User: What is the target, and where does the binder sit?

Reply: It is ribokinase from Gammaproteobacteria, possibly just one domain of this ribose-phosphorylating enzyme. The site is a strand near its N-terminus, with neighbouring loops and helices. All structures and binding effects here are computed, and only experiments could confirm them.

User: The target sequence is: MQNAGSLVVLGSINADHILNLQSFPTPGETVTGNHYQVAFGGKGANQAVAAGRSGANIAFIACTGDDSIGESVRQQLATDNIDITPVSVIKGESTGVALIFVNGEGENVIGIHAGANAALSRRWWKRNVSVLPTRQHY

The starting minibinder, 75 residues long, is: MELEIRRDGDTATVRIDGDVIELVRTDKGFEPRDNLPEGLSFSVRPLAPDVIVIDLPDEPYDQINEIIYRFPAEQ

This is the structural model for those sequences.
Amino acid sequence: MQNAGSLVVLGSINADHILNLQSFPTPGETVTGNHYQVAFGGKGANQAVAAGRSGANIAFIACTGDDSIGESVRQQLATDNIDITPVSVIKGESTGVALIFVNGEGENVIGIHAGANAALSRRWWKRNVSVLPTRQHY
Amino acid sequence: MELEIRRDGDTATVRIDGDVIELVRTDKGFEPRDNLPEGLSFSVRPLAPDVIVIDLPDEPYDQINEIIYRFPAEQ
Repeated sequence: MQNAGSLVVLGSINADHILNLQSFPTPGETVTGNHYQVAFGGKGANQAVAAGRSGANIAFIACTGDDSIGESVRQQLATDNIDITPVSVIKGESTGVALIFVNGEGENVIGIHAGANAALSRRWWKRNVSVLPTRQHY
Repeated sequence: MELEIRRDGDTATVRIDGDVIELVRTDKGFEPRDNLPEGLSFSVRPLAPDVIVIDLPDEPYDQINEIIYRFPAEQ
């Protein structure tokens, strides 16, 4: 049996709200889209899931809000065999969101709200990143 | 996205979507063998003798996005 590496992803969790439309609205304009979806995202998390399916132990260090969106994201990550114990739930914060418009040419315009993700950035930098989070406890 | 990490003794490679960084072992750990070319989508730095950090810019979100990888113990 081959020993697989250990992988820790430190990154954001967003709910991506994606609206497909023909052209981007201009200020004051209302445009009707033709398809809408919510995807749970974050480049690091998606990359870690894809890589870790080759057998690596994966832990994800991230933050979500205490909202229903955050709960849904945590549940979905847990079904992907990721150790989500280091995902912190930040009371009083919303889970990060991205509002994504994709036009008929495949270009996008994105607005974001960092929400709980901001708590990760401040806490992690102040404690120095460590492979073994001795100060992060548990 | 495609992430592949391989190790061969005192050398290793990290590949993401066609960009490749070759690593060699030094007293700090696994470091890039050469100066990194311009235009790469990621960078790699040692954190400990058997641990690397892969820095991935999280555009458009402009948030922290890092992968910390510990190589398995050698046989």

How do they meet?

Reply: The binder's seventh strand pairs with the target's strand, with backbone hydrogen bonds from Glu66, Ile68 and Arg70 to target Leu10, Val8 and Ser6, respectively. The preceding binder loop rests Tyr61 on target Ala98 and Ile112. Each mutant is compared with the incumbent, the best design so far.

User: What does Tyr69 to Arg do in that binder strand?

Reply: It is predicted to be deleterious. Tyr69 lies against target Gly5 and Leu7, whereas the mutant cannot be placed reliably. A flexible, charged chain probably suits that nonpolar patch less than a ring does.

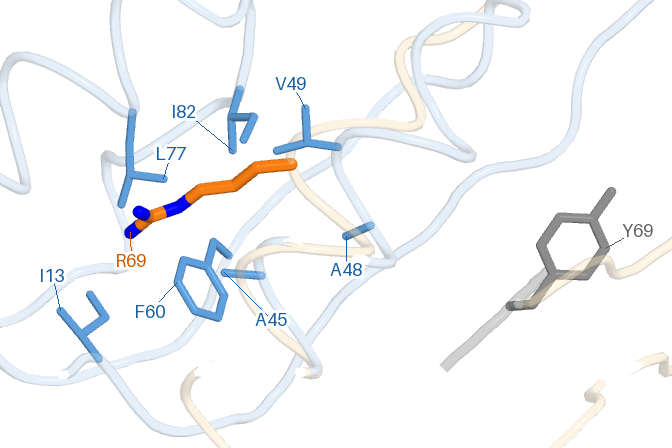
Tyr69 to Arg, overlaid on the earlier pose near target Ile13, Ala45 and Ala48, with the old side chain gray, the new orange and target residues blue. Throughout, dashed lines are the polar contacts of just the one model drawn; a bond that most other predictions lack is treated as absent in the text.

User: And Pro72 to Glu, in the loop beyond?

Reply: The prediction is neutral, so Pro72 stays. Proline touches target Asn3, Ala4 and Gly5, and glutamate keeps only Ala4. New backbone hydrogen bonds from binder Leu3 and Ile5 to target Asn3 may compensate.

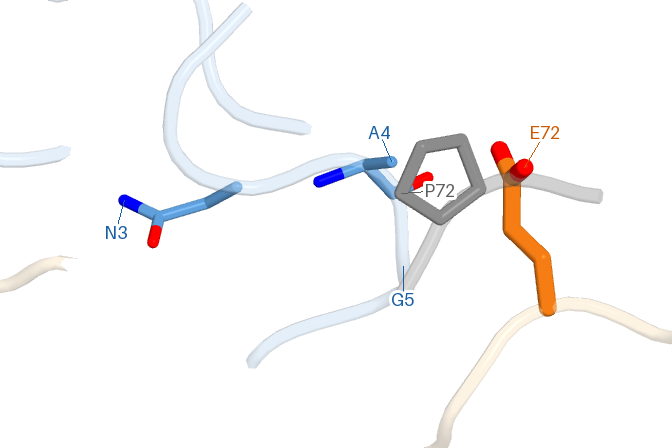
Pro72 to Glu, with target Asn3, Ala4 and Gly5.

User: What about Leu56 to Phe, in the loop before the strand?

Reply: This is predicted to be strongly beneficial and becomes the incumbent. Leucine only grazes Gln47 in a target helix, while phenylalanine settles against it. The larger ring may fill that space better, although binder Tyr61 and Ile67 lose contact with target Ile112 and Leu7, respectively.

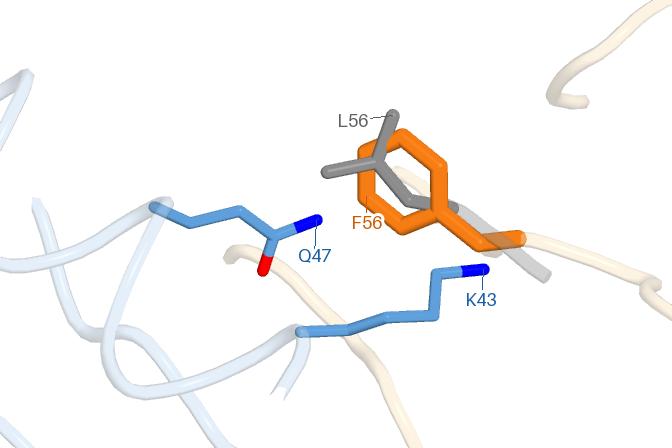
Leu56 to Phe, with target Lys43 and Gln47.

User: How does Glu66 to Tyr fare in the pairing strand?

Reply: It comes out as deleterious in the prediction. Glutamate forms a salt bridge with target Arg122 and a hydrogen bond with Trp125. Tyrosine keeps the backbone pairing but trades those bonds for contact with target Leu10, so the ring may fit these surroundings poorly.

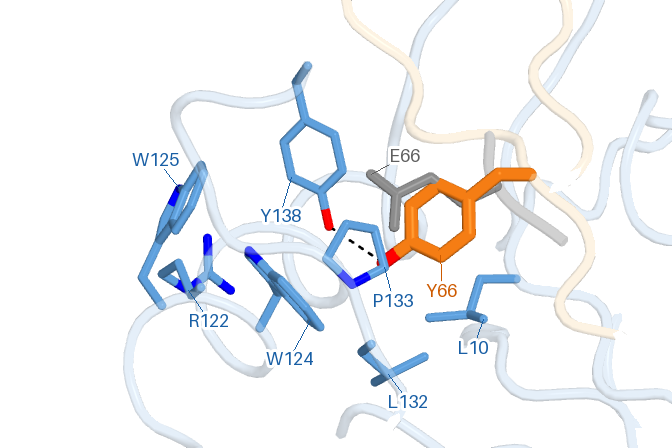
Glu66 to Tyr, with target Leu10, Arg122 and Trp125.

User: What happens with Asn65 to Asp, just before the strand?

Reply: A strongly deleterious effect is predicted. Asparagine hydrogen-bonds to target Gln47 and the backbone of Leu10, while aspartate only rests against target Lys43. An amide can donate hydrogen bonds and a carboxylate cannot, which may explain the loss.

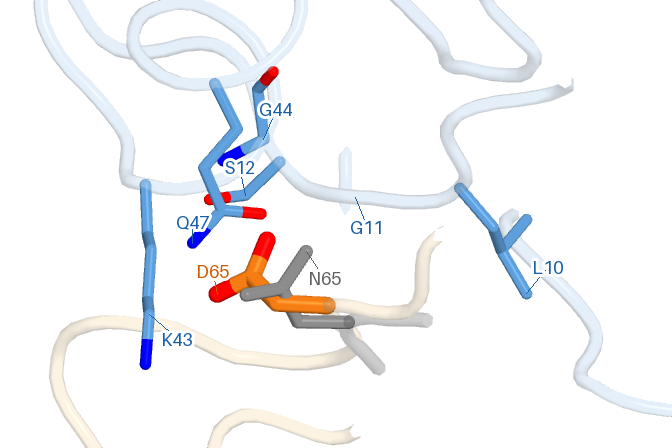
Asn65 to Asp, with target Leu10, Lys43 and Gln47.

User: And Asn65 to Glu?

Reply: That too is predicted to be strongly deleterious. Glutamate reaches target Lys43 and the backbone of Gly44, but both original hydrogen bonds disappear. Extra length seems no substitute for the amide.

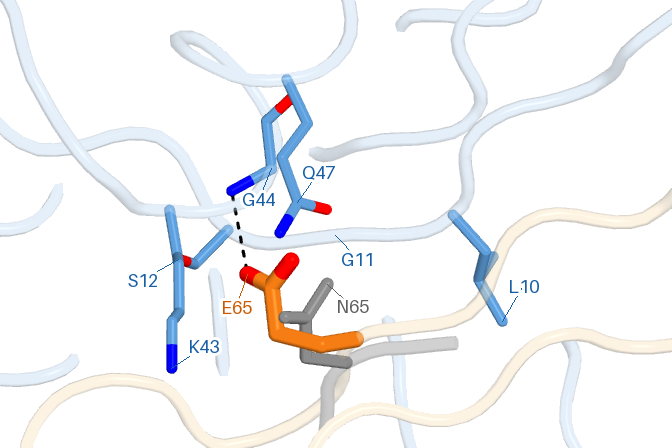
Asn65 to Glu, with target Leu10, Lys43, Gly44 and Gln47.

User: What of Leu3 to Arg, Ile5 to Thr and Ala73 to Val together?

Reply: The combination is predicted to be highly deleterious. The pose shifts, and binder positions 3 and 5, in the first strand, lose their backbone bonds to target Asn3. Arg3 meets target Gln47 instead of Leu7, while loop position 73 makes no lasting contact either way. No single edit can be blamed.

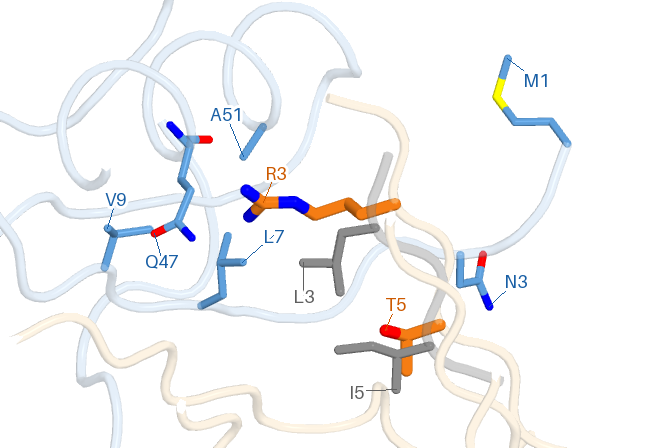
Leu3 to Arg and Ile5 to Thr, with target Asn3, Leu7 and Gln47.

User: How about Arg70 to Tyr, in the pairing strand?

Reply: It is predicted to be beneficial, and Tyr70 joins Phe56 in the incumbent. Both side chains touch target Leu132, and the backbone bond to Ser6 holds, but tyrosine also lies against Ser6. Its flat ring probably covers this patch better. Elsewhere, binder Glu66 and Leu47 lose their contacts with target Trp125.

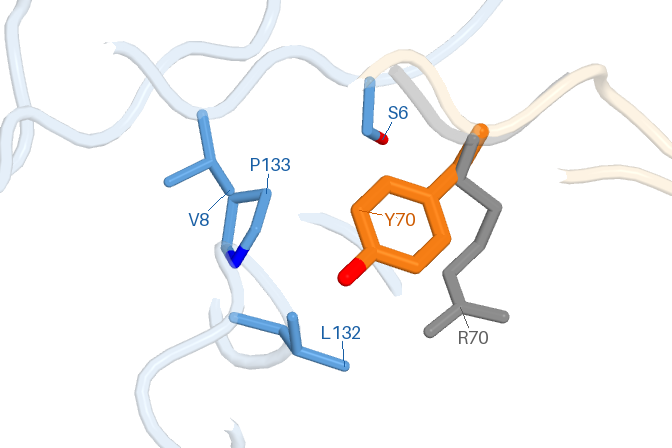
Arg70 to Tyr, with target Ser6, Val8 and Leu132.

User: What does Glu66 to Tyr do on this background?

Reply: Again the predicted effect is deleterious. The ring now touches target Trp125, but the salt bridge to Arg122 goes, and binder Tyr61 leaves target Ile112. Reaching the tryptophan appears insufficient.

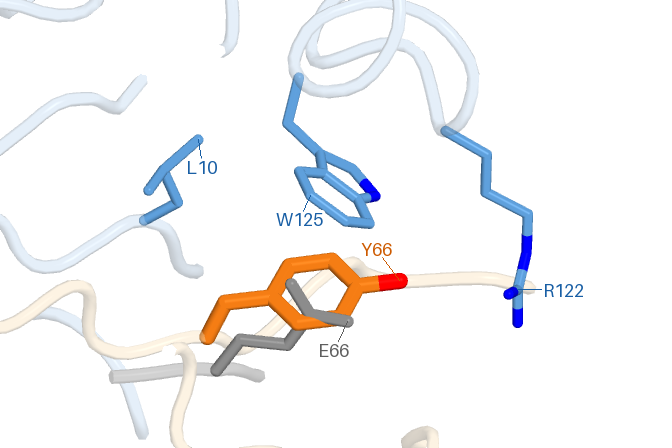
Glu66 to Tyr, with target Leu10, Arg122 and Trp125.

User: And Leu3 to Val, Glu66 to Ala and Tyr70 to Phe?

Reply: Together they are predicted to be strongly deleterious. Val3 loses the bond to target Asn3, Ala66 cannot bridge to target Arg122, and Phe70 no longer touches target Leu132. Binder Asn65 also loses its bond to target Leu10. Binder Asp55 and Asp58 take up Arg122, apparently without making up for these losses.

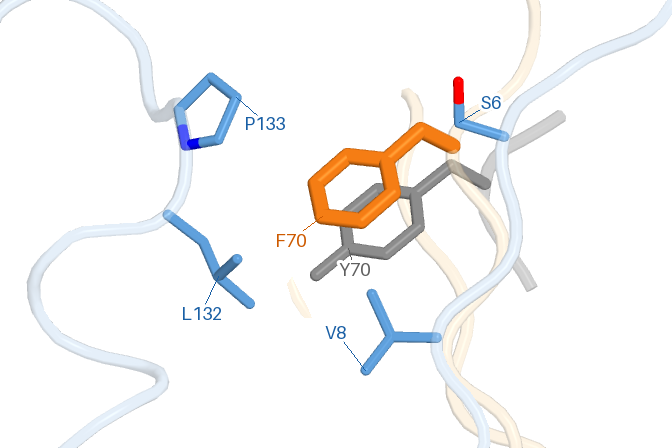
Tyr70 to Phe, with target Ser6, Val8 and Leu132.

User: What about Glu59 to Arg, Glu66 to Tyr and Tyr70 to Arg?

Reply: The prediction is strongly deleterious, with a shifted pose. Loop residue Glu59 loses its salt bridge to target Lys43, which arginine would tend to repel, and the bridge from position 66 to target Arg122 also goes. Arg70 touches target Pro133 instead of Leu132. The edits' separate shares are unknown.

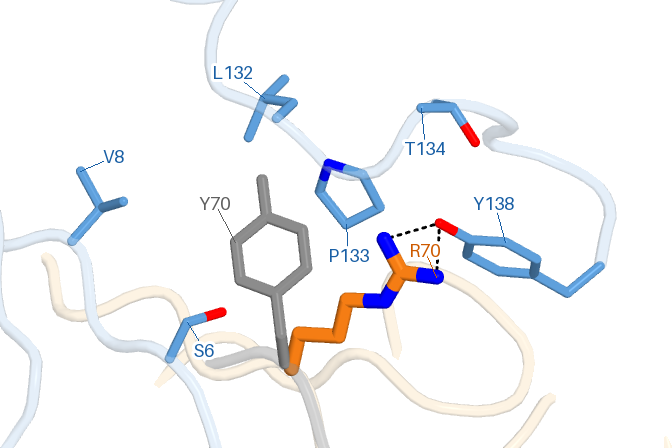
Tyr70 to Arg, with target Ser6, Leu132 and Pro133.

User: What if Phe56 goes back to Leu?

Reply: The reversal is predicted to be highly deleterious. Here both residues merely brush target Gln47, so direct contacts explain little. Binder Asn65 and Ile68 lose their contacts with target Leu10, suggesting that the ring helps position the neighbouring loop and strand.

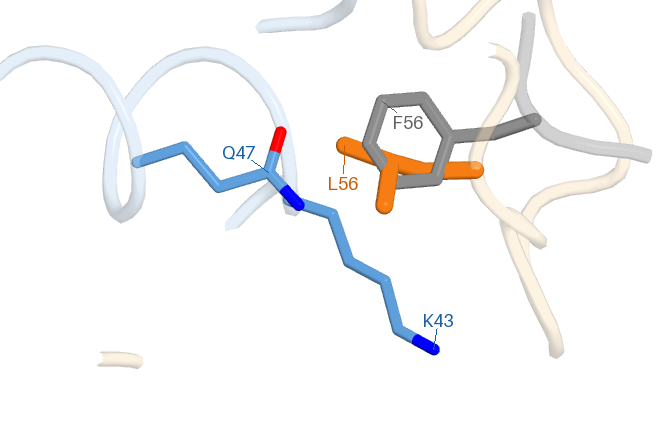
Phe56 to Leu, with target Lys43 and Gln47.

User: And Pro57 to Tyr, next door?

Reply: Expect a strongly deleterious effect, according to the prediction. Proline only skims target Lys43, and tyrosine gains a backbone bond to it. However, binder Ile64 leaves target Leu120 and Ser121, and Asn65 loses its bond to target Leu10. Proline's rigidity may hold the loop in shape.

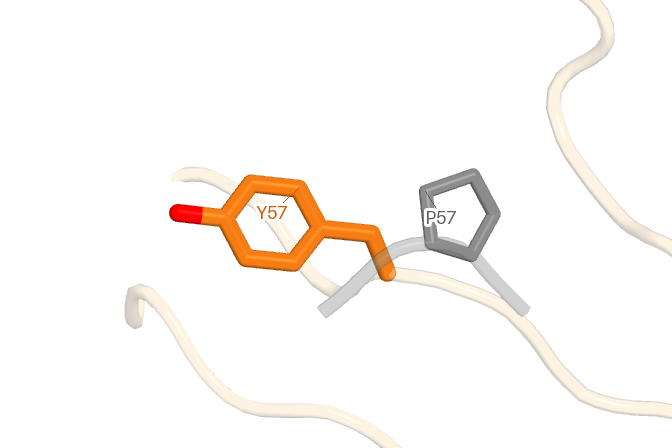
Pro57 to Tyr, with no target residue near enough to be drawn.

User: What does Glu66 to Thr do?

Reply: It is predicted to be neutral, and Glu66 remains. Threonine, which suits strands, keeps the backbone pairing and exchanges the salt bridge with target Arg122 for contact with Leu10. That bridge therefore seems replaceable.

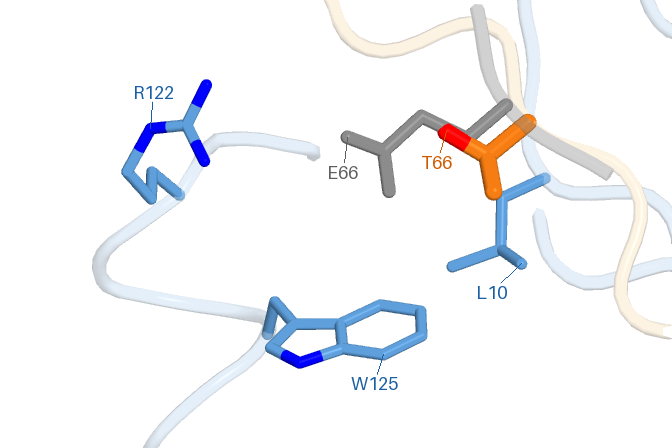
Glu66 to Thr, with target Leu10, Arg122 and Trp125.

User: How do Arg45 to Glu, Pro60 to Glu and Glu66 to Tyr fare?

Reply: This mutant is predicted to be beneficial, and all three edits enter the incumbent. In the binder's fifth strand, Glu45 replaces a like-charge encounter with target Arg122 by a salt bridge. Tyr66 now lies against target Leu10, Arg122 and Trp125, and hydrogen-bonds to Arg122. Loop residue Glu60 just grazes target Ile110, where proline had no lasting contact. Perhaps Glu45 holds the arginine where the ring can use it, but no edit's contribution is isolated.

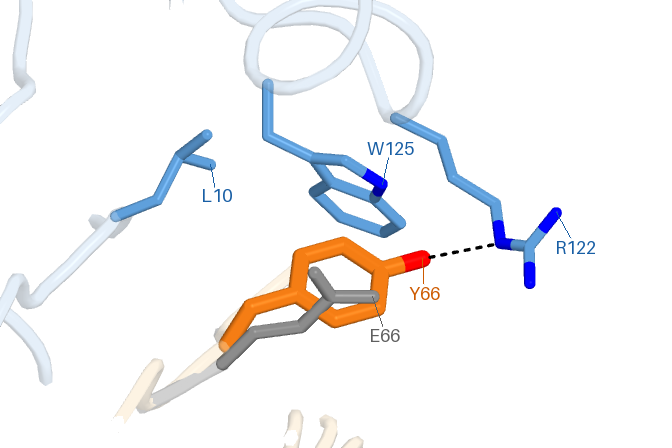
Glu66 to Tyr, with target Leu10, Arg122 and Trp125.

User: And Ile5 to Val, Glu60 to Lys and Tyr66 to His?

Reply: They are predicted to be strongly deleterious as a set. The incumbent has Ile5 bonded to target Asn3, Glu60 near target Ile110 and Tyr66 across target Leu10, Arg122 and Trp125. The mutant has no reliable modelled placement, so contacts cannot identify the cause.

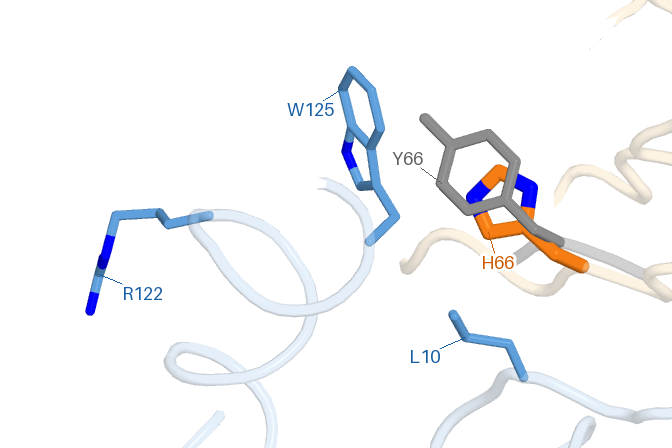
Tyr66 to His, with target Leu10, Arg122 and Trp125.

User: Which design is best overall?

Reply: The one carrying Arg45 to Glu, Leu56 to Phe, Pro60 to Glu, Glu66 to Tyr and Arg70 to Tyr. It is predicted to be far better than the start, with a confidently modelled interface.

Its sequence is: MELEIRRDGDTATVRIDGDVIELVRTDKGFEPRDNLPEGLSFSVEPLAPDVIVIDFPDEEYDQINYIIYYFPAEQ

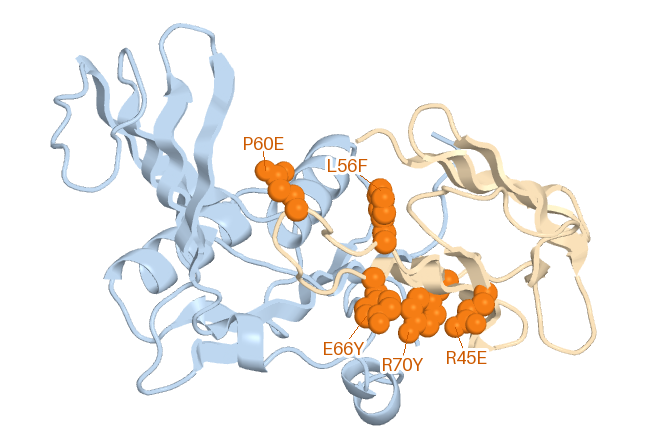
The whole final complex, with the target pale blue, the binder pale orange and the side chains that differ from the start as orange spheres.

User: What does this target want from a binder?

Reply: The predictions favor a strand paired through binder positions 66, 68 and 70 with target Leu10, Val8 and Ser6. They favor tyrosine at 69 over target Gly5 and Leu7, and at 70 against target Leu132. In the preceding loop they favor phenylalanine at 56, proline at 57 and asparagine at 65, near target Lys43 and Gln47. Binder Tyr61 and Ile64 supply further nonpolar packing, though neither was edited.

Near target Arg122, glutamate or threonine serves at binder position 66, while tyrosine is favored only alongside Glu45 and Glu60. The predictions argue against acids at 65, arginine at 69, leucine at 56 and tyrosine at 57.